Researcher: The target is the IS116 transposase from Actinomycetes, possibly just one domain of it, and the binder is a nanobody.

Target sequence: MIRTLVRRTAPALLARPGIGIHSAAQLLMTAGGNPERLRNDAAFAALCGVSPVQASSGQTHRHRLSRGGDRAANNALWTIANNRMIHDTRTREFAARRKTTGDSRNDTLRVLKRYIARETFGLIRDALRHENALDTAA

Starting nanobody: QVKLEESGGGLVQAGGSLRLSCAASGSTSNIWIMGWFRQAPGKEREFVADILVFLDTTYYADSVKGRFTIYRDNYKNTVYLQMNSLKPEDTAVYYCNARDDKTDEEYWGQGTQVTVSS

Modelled complex:
């Protein structure tokens, strides 16, 4: 059920390394609930909690994100990054180079989540615009 | 400190081509993304294209997709913007931009004018 919906809505997203059905679904749900945060890549990064400066509500980092979607979006990015650290040759090479400059695994994961947020931003925006266009035309 | 030097702007007729260059120098080891923005008179600066330095993944504004190509050469720290099928609405000052992944600092070039005549 969710598998079919994600494949129809965002096939380009699923084609990216380490992005499975559940990670894609989570990113799409988070973005769909926060359309203003798709105005540019920096807003999307902040929505996913991977910006150096996040929007504040005066609470913890989890409470600076929209409820239910934003923490899950951050976890989806972590899942993709971790998968790539294990399975993707370019990501392993990138991590090896950052280790030689003193970065910890957590430093590298933080950077990778930002890369993946930037990578997926356009694909998610396009998927949601296409979905809106189909709804309007119907 | 990172310095960005743009070149390659100029006057060209509609349908023509230009290639912009941006050379980065200084403390460039943590630059993770380089790209181009443009600003036409009386308009806000807008994103054109960028490239993730280590992954060579490219992104384009919808208005330039299929016409512009961003790429890096073998001597890393230089990015190019190949602009084909130029239109008068592409007329703008084009700015190179780079971002550091540790400090989150942005660096900007001084801009190069691109003018597309009909």
């Amino acid at each position: 059920m969710i598998r079919t919906l994600v494949r129809r809505t965002a096939p380009a997203l699923l084609a990216r390394p380490g992005i499975g059905i559940h990670s894609a679904a989570q990113l799409l749900m988070t973005a769909g609930g926060n359309p203003e945060r798709l105005r540019n890549d920096a807003a999307f990064a902040a929505l996913c909690g991977v910006s150096p400066v996040q929007a504040s509500s005066g609470q913890t980092h989890r409470h600076r994100l929209s409820r239910g979607g934003d923490r899950a979006a951050n976890n989806a990015l972590w899942t993709i990054a971790n998968n790539r650290m294990i399975h993707d040759t370019r990501t392993r090479e990138f991590a090896a180079r950052r280790k030689t400059t003193g970065d910890s695994r957590n430093d590298t994961l933080r950077v990778l989540k930002r890369y993946i947020a930037r990578e997926t931003f356009g694909l998610i925006r396009d998927a949601l615009r296409h979905e809106n266009a189909l709804d309007t035309a119907a | 400190q990172v310095k960005l030097e743009e070149s390659g702007g100029g006057l060209v007729q509609a349908g023509g081509s230009l290639r912009l260059s941006c050379a980065a120098s200084g403390s460039t080891s943590n630059i993770w993304i380089m790209g181009w923005f443009r600003q036409a008179p009386g308009k806000e600066r807008e994103f054109v294209a960028d490239i993730l330095v280590f992954l060579d993944t490219t992104y384009y504004a919808d208005s330039v997709k299929g016409r512009f190509t961003i790429y890096r050469d073998n001597y890393k720290n230089t990015v190019y913007l190949q602009m084909n099928s130029l239109k008068p609405e592409d007329t703008a000052v084009y700015y190179c931009n780079a971002r550091d992944d540790k400090t989150d600092e942005e660096y900007w070039g001084q801009g190069t004018q691109v003018t597309v005549s009909s």

Where is the site?

Modeller: Mostly on helices, with a few loop residues. All the structures and binding effects here come from computation rather than measurement. Numbering runs sequentially along each chain and follows no antibody scheme.

Researcher: The first candidate changes aspartate 101 to serine in CDR3. Does it retain less affinity than the starting design?

Modeller: Yes, it is predicted to retain less. Asp101 forms a salt bridge with target Arg98, rests against Val111 and makes a backbone hydrogen bond to Arg114. The serine cannot be placed reliably, so blaming the lost charge is tentative. The starting design remains the current lead.

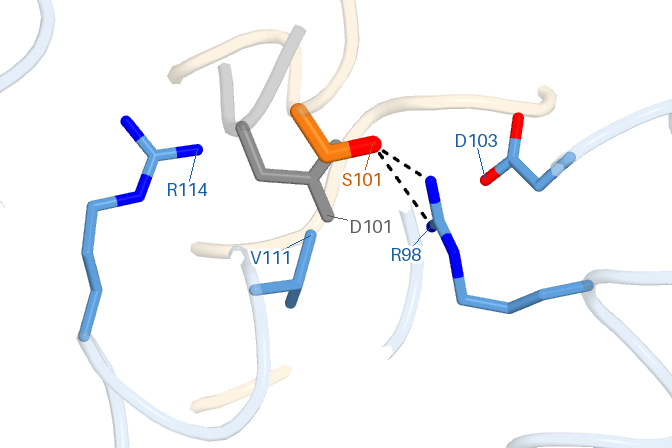
Aspartate 101 to serine, with the old side chain gray, the new one orange, and target Arg98, Asp103, Val111 and Arg114 blue. Only one of the repeated predictions is pictured each time, with dashes for its possible hydrogen bonds; a bond that most other predictions lack is treated as absent in the text.

Researcher: Should leucine 55 to phenylalanine, in CDR2, be avoided?

Modeller: No, it greatly boosts predicted binding and is carried forward. Leucine touches target Tyr115 and makes a backbone hydrogen bond to Arg90, whereas phenylalanine nestles among Arg90, Phe94, Leu112 and Tyr115. The ring probably fills this largely hydrophobic patch better. Binder Phe54 also gains contact with target Glu93, and binder Asp101 a backbone hydrogen bond to target Arg110.

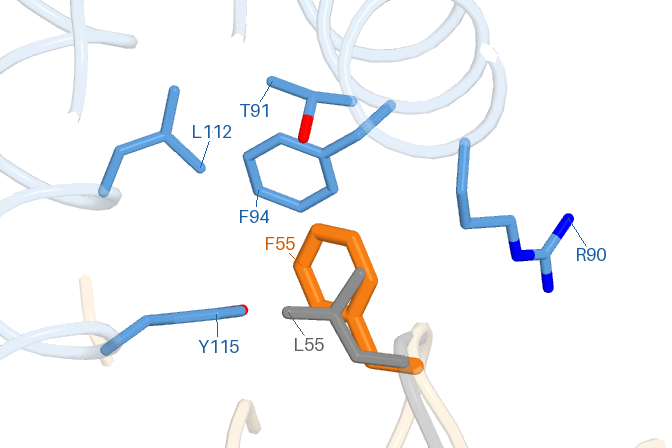
Leucine 55 to phenylalanine, with target Arg90, Phe94, Leu112 and Tyr115.

Researcher: Does changing aspartate 104 to lysine, in CDR3, outperform the current lead?

Modeller: No, it is predicted to underperform badly. Asp104 lies against target Pro52 and pairs with Arg110 and Arg114. Lysine finds no lasting contact, plausibly because those arginines repel it. A new salt bridge from binder Lys65 to target Asp126 does not compensate.

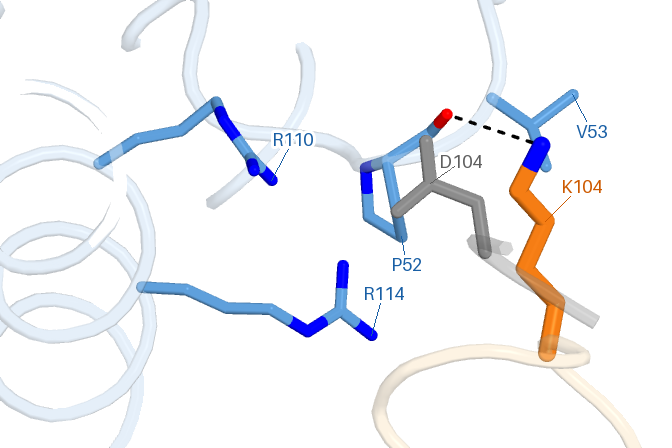
Aspartate 104 to lysine, with target Pro52, Arg110 and Arg114.

Researcher: Take tyrosine 59 to glutamate in CDR2, together with aspartate 104 to glycine. Is less affinity retained?

Modeller: Yes, computed affinity falls. Tyr59 contacts target Arg118 and Glu119, while glutamate keeps only Arg118. Glycine gives up the salt bridges of Asp104 and merely grazes target Pro52. Either edit could be responsible.

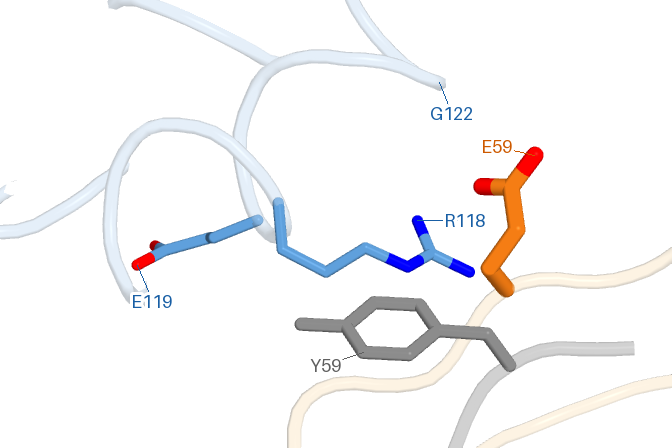
Tyrosine 59 to glutamate, with target Arg118 and Glu119.

Researcher: Is leucine 52 to phenylalanine, in CDR2, an edit to avoid?

Modeller: Yes, predicted binding drops sharply. Leucine only brushes target Tyr115, and the ring presses on both Tyr115 and Arg118. But the nanobody shifts, separating its Ile33 from target Arg118 and its Tyr59 from target Glu119. The local gain seems to cost the wider fit.

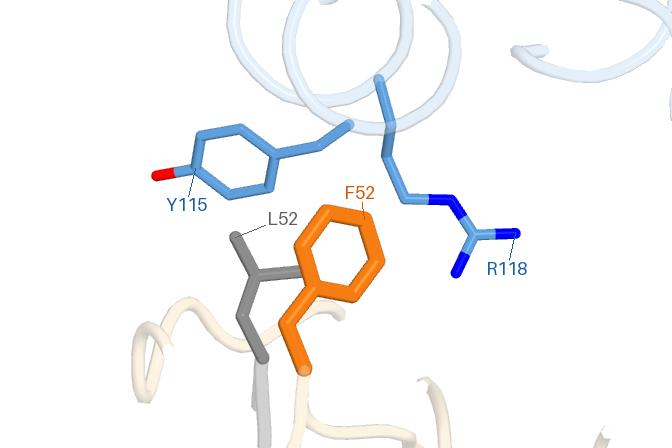
Leucine 52 to phenylalanine, with target Tyr115 and Arg118.

Researcher: Does tryptophan 32 to valine in CDR1, plus phenylalanine 54 to tyrosine in CDR2, beat the current lead?

Modeller: No, it falls far behind in the predictions. Trp32 spans target Arg114, Tyr115 and Arg118, but valine reaches only Tyr115. Binder Tyr54 keeps target Phe94 and Arg97 while losing Arg90 and Glu93. The binder also moves, and its Arg99 loses a salt bridge to target Asp41. The effects of the two edits cannot be separated.

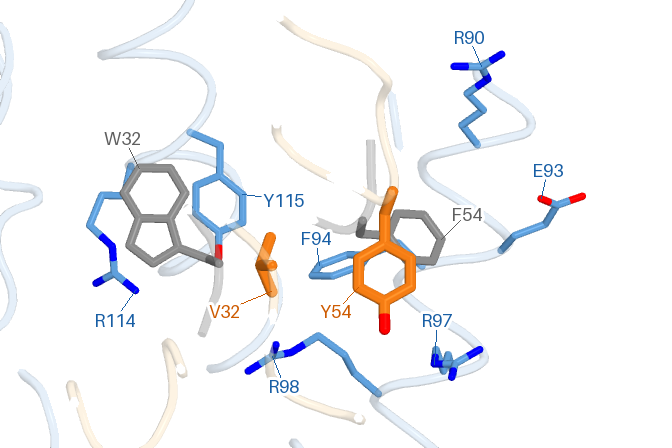
Tryptophan 32 to valine and phenylalanine 54 to tyrosine, with target Arg90, Phe94, Arg97, Arg114 and Tyr115.

Researcher: Does phenylalanine 55 to threonine leave less affinity?

Modeller: Yes, much less is expected. The ring's contacts with target Arg90, Phe94, Leu112 and Tyr115 shrink to a glancing touch on Arg90. The nanobody repositions, and its Phe54 trades target Glu93 and Arg97 for Thr91 and Tyr115. Along with the leucine result, this suggests the patch needs a large nonpolar side chain.

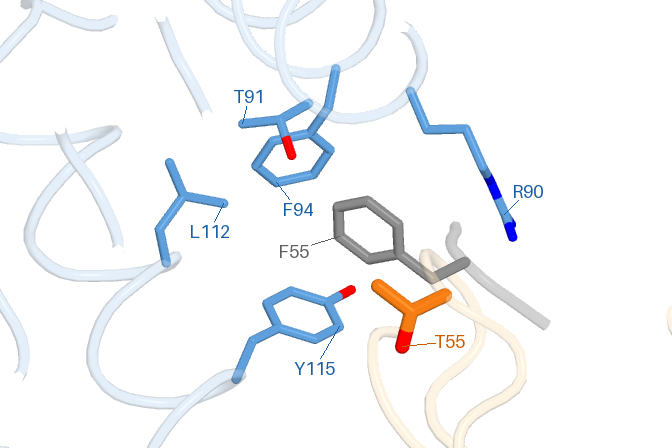
Phenylalanine 55 to threonine, with target Arg90, Phe94, Leu112 and Tyr115.

Researcher: Should arginine 99 to glutamate, in CDR3, be avoided?

Modeller: Yes, modelled binding drops steeply. Arg99 pairs with target Asp41, although it sits near the like-charged Arg118. Glutamate pairs with target Arg114 instead. That looks a fair exchange, so the size of the loss suggests the Asp41 link matters particularly.

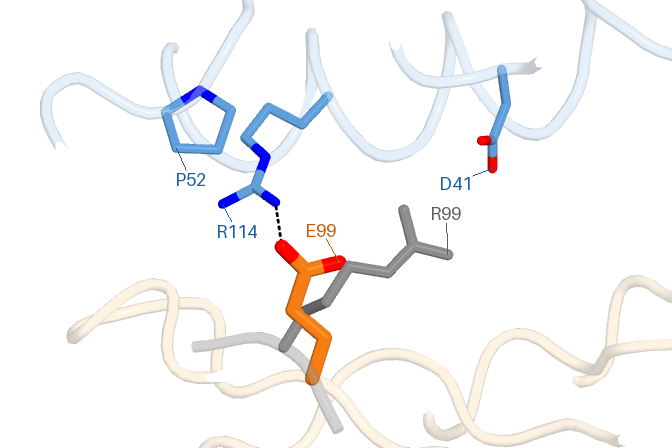
Arginine 99 to glutamate, with target Asp41, Pro52 and Arg114.

Researcher: Does tryptophan 32 to tyrosine, combined with aspartate 101 to serine, outperform the current lead?

Modeller: Yes, it is predicted to bind better, and both edits are carried forward. Tyr32 keeps target Arg114 and Tyr115 but releases Arg118. Ser101 stays against target Val111 and makes a backbone hydrogen bond to Arg114, giving up aspartate's links to Arg98, Arg110 and Tyr115. Meanwhile, binder Asn30 hydrogen bonds to target Arg98, and binder Leu52 settles against target Tyr115 and Arg118. Serine alone was unfavorable in the starting design, so either its effect depends on its surroundings or the tyrosine outweighs it.

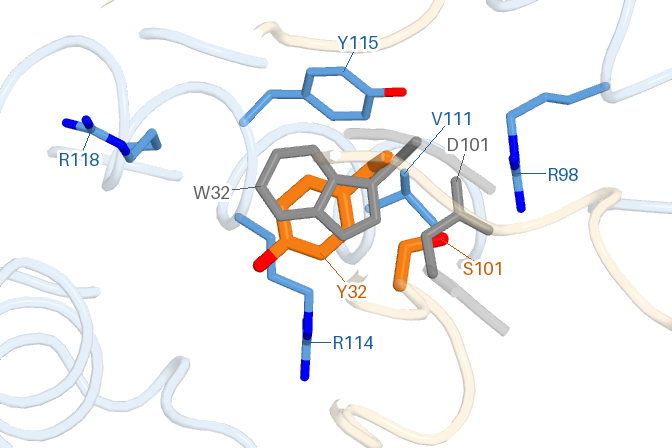
Tryptophan 32 to tyrosine and aspartate 101 to serine, with target Arg98, Val111, Arg114, Tyr115 and Arg118.

Researcher: In this new background, does leucine 52 to phenylalanine retain less affinity?

Modeller: Yes, far less is predicted. Both side chains contact target Tyr115 and Arg118, but the nanobody is again displaced. Its Asn30, Tyr32 and Ile33 lose target Arg98, Tyr115 and Arg118 respectively, and new contacts elsewhere apparently cannot make up for that.

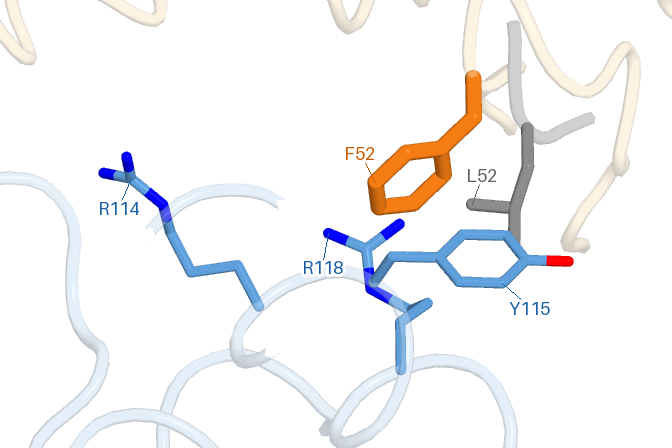
Leucine 52 to phenylalanine, with target Arg114, Tyr115 and Arg118.

Researcher: What about leucine 52 to phenylalanine with glutamate 105 to alanine, in CDR3? Should that pair be avoided?

Modeller: Yes, computed binding drops heavily. Neither residue at binder position 105 holds a stable target contact. Phe52 touches the same residues as leucine, yet the binder moves and its Tyr32 and Ile33 lose the same partners as with phenylalanine alone. The alanine offers no rescue.

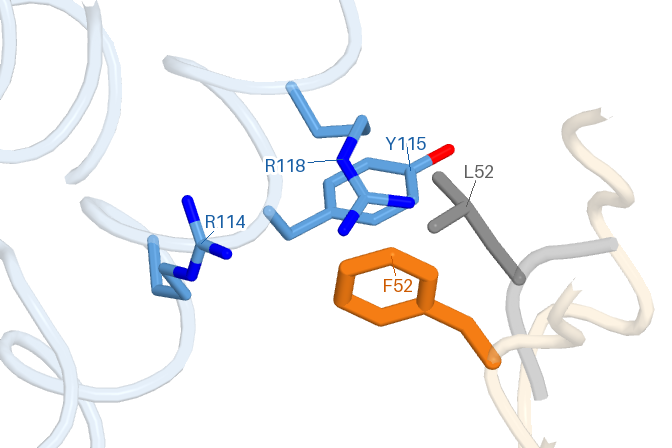
Leucine 52 to phenylalanine in the paired candidate, with target Arg114, Tyr115 and Arg118.

Researcher: Does leucine 52 to methionine do better than the current lead?

Modeller: No, it is expected to underperform. Methionine keeps target Tyr115 and Arg118 and adds Glu119, so the contacts do not explain the loss.

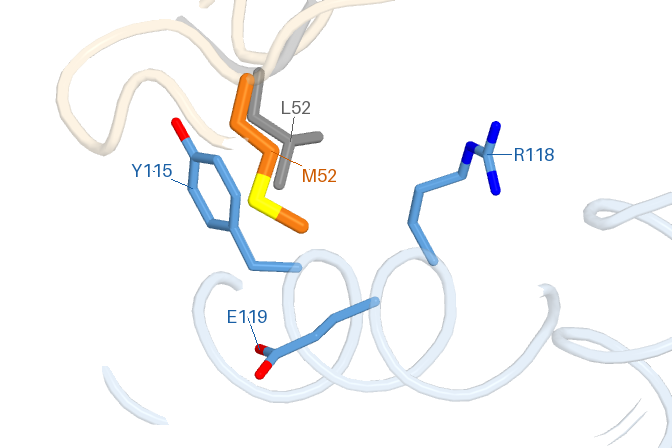
Leucine 52 to methionine, with target Tyr115, Arg118 and Glu119.

Researcher: And does leucine 52 to tryptophan hold less affinity?

Modeller: Yes, predicted affinity is lower. Tryptophan adds target Arg114 to leucine's contacts, but target Arg118 loses both its packing with binder Ile33 and its salt bridge with binder Asp50. The penalty is milder than for the smaller phenylalanine, so shape probably matters more than size alone.

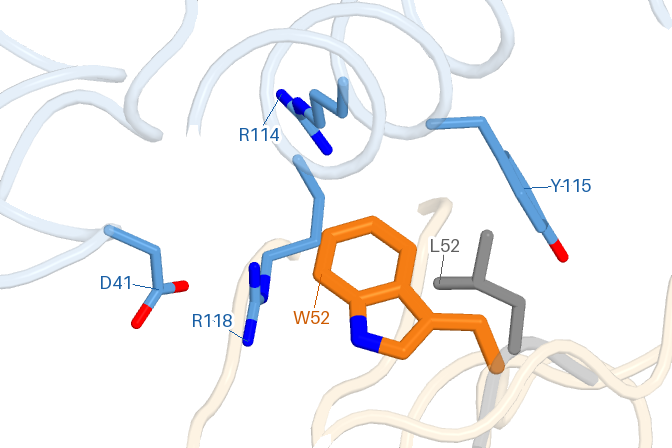
Leucine 52 to tryptophan, with target Arg114, Tyr115 and Arg118.

Researcher: Should serine 101 to leucine be avoided?

Modeller: Yes, modelled binding is much weaker. Leucine keeps target Val111 and leans on Arg114 and Tyr115, but the backbone hydrogen bond to Arg114 disappears. A bulky nonpolar group may suit this spot poorly, since both serine and aspartate make polar links here.

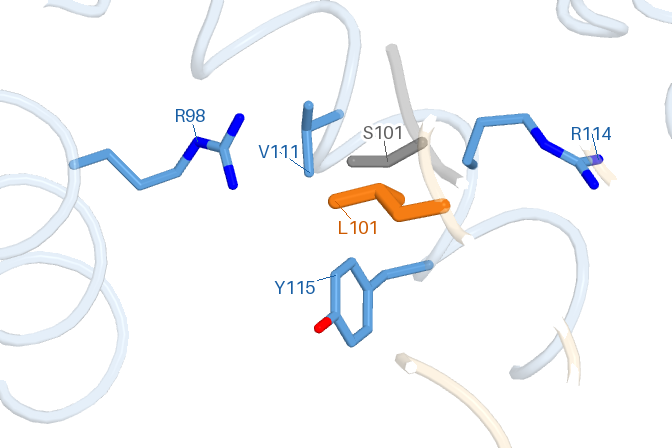
Serine 101 to leucine, with target Val111, Arg114 and Tyr115.

Researcher: Does aspartate 104 to isoleucine outperform the current lead?

Modeller: No, it underperforms in the predictions. Isoleucine preserves the contact with target Pro52 but loses the packing and salt bridge with Arg114. As with lysine and glycine, the missing negative charge is a plausible cause.

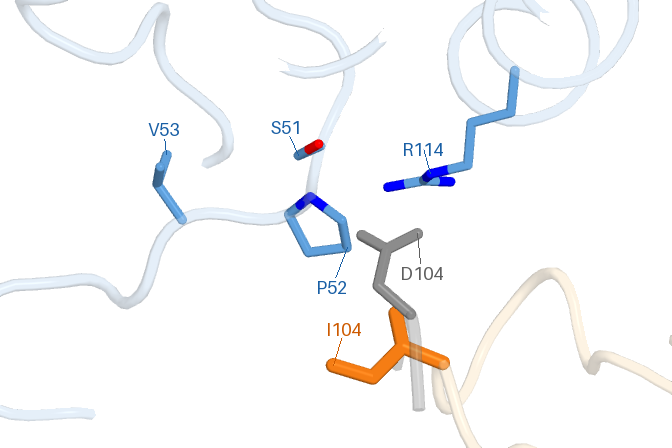
Aspartate 104 to isoleucine, with target Pro52 and Arg114.

Researcher: Which design is best overall?

Modeller: The one carrying leucine 55 to phenylalanine, tryptophan 32 to tyrosine and aspartate 101 to serine. It is predicted to bind far better than the start, and its interface is modelled with confidence.

Final sequence: QVKLEESGGGLVQAGGSLRLSCAASGSTSNIYIMGWFRQAPGKEREFVADILVFFDTTYYADSVKGRFTIYRDNYKNTVYLQMNSLKPEDTAVYYCNARDSKTDEEYWGQGTQVTVSS

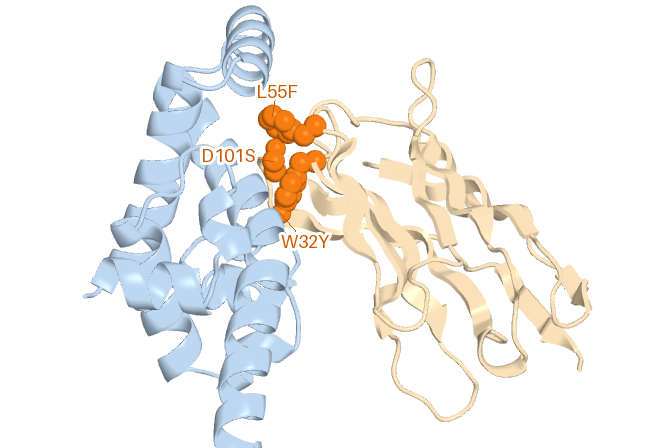
The final complex, with the target pale blue, the binder pale orange and side chains that differ from the start as orange spheres.

Researcher: What does this target want from a binder?

Modeller: The predictions favor aromatic packing flanked by matched charges. The clearest gain is binder Phe55 against target Arg90, Phe94, Leu112 and Tyr115, with binder Phe54 alongside. Binder Tyr32 and a small polar Ser101 are favored as a pair near target Arg114. At binder position 52, leucine beats every replacement tried, sharing target Arg118 with binder Ile33, Asp50 and Tyr59. The preferred charges are negative at binder 104, facing target Arg114, and positive at binder 99, facing target Asp41.

The predictions argue against reversing those charges, removing the acid at 104, shrinking 55, putting leucine at 101 or placing a ring at 52. Extra contacts at one position are a poor guide when the surrounding packing and polar links suffer.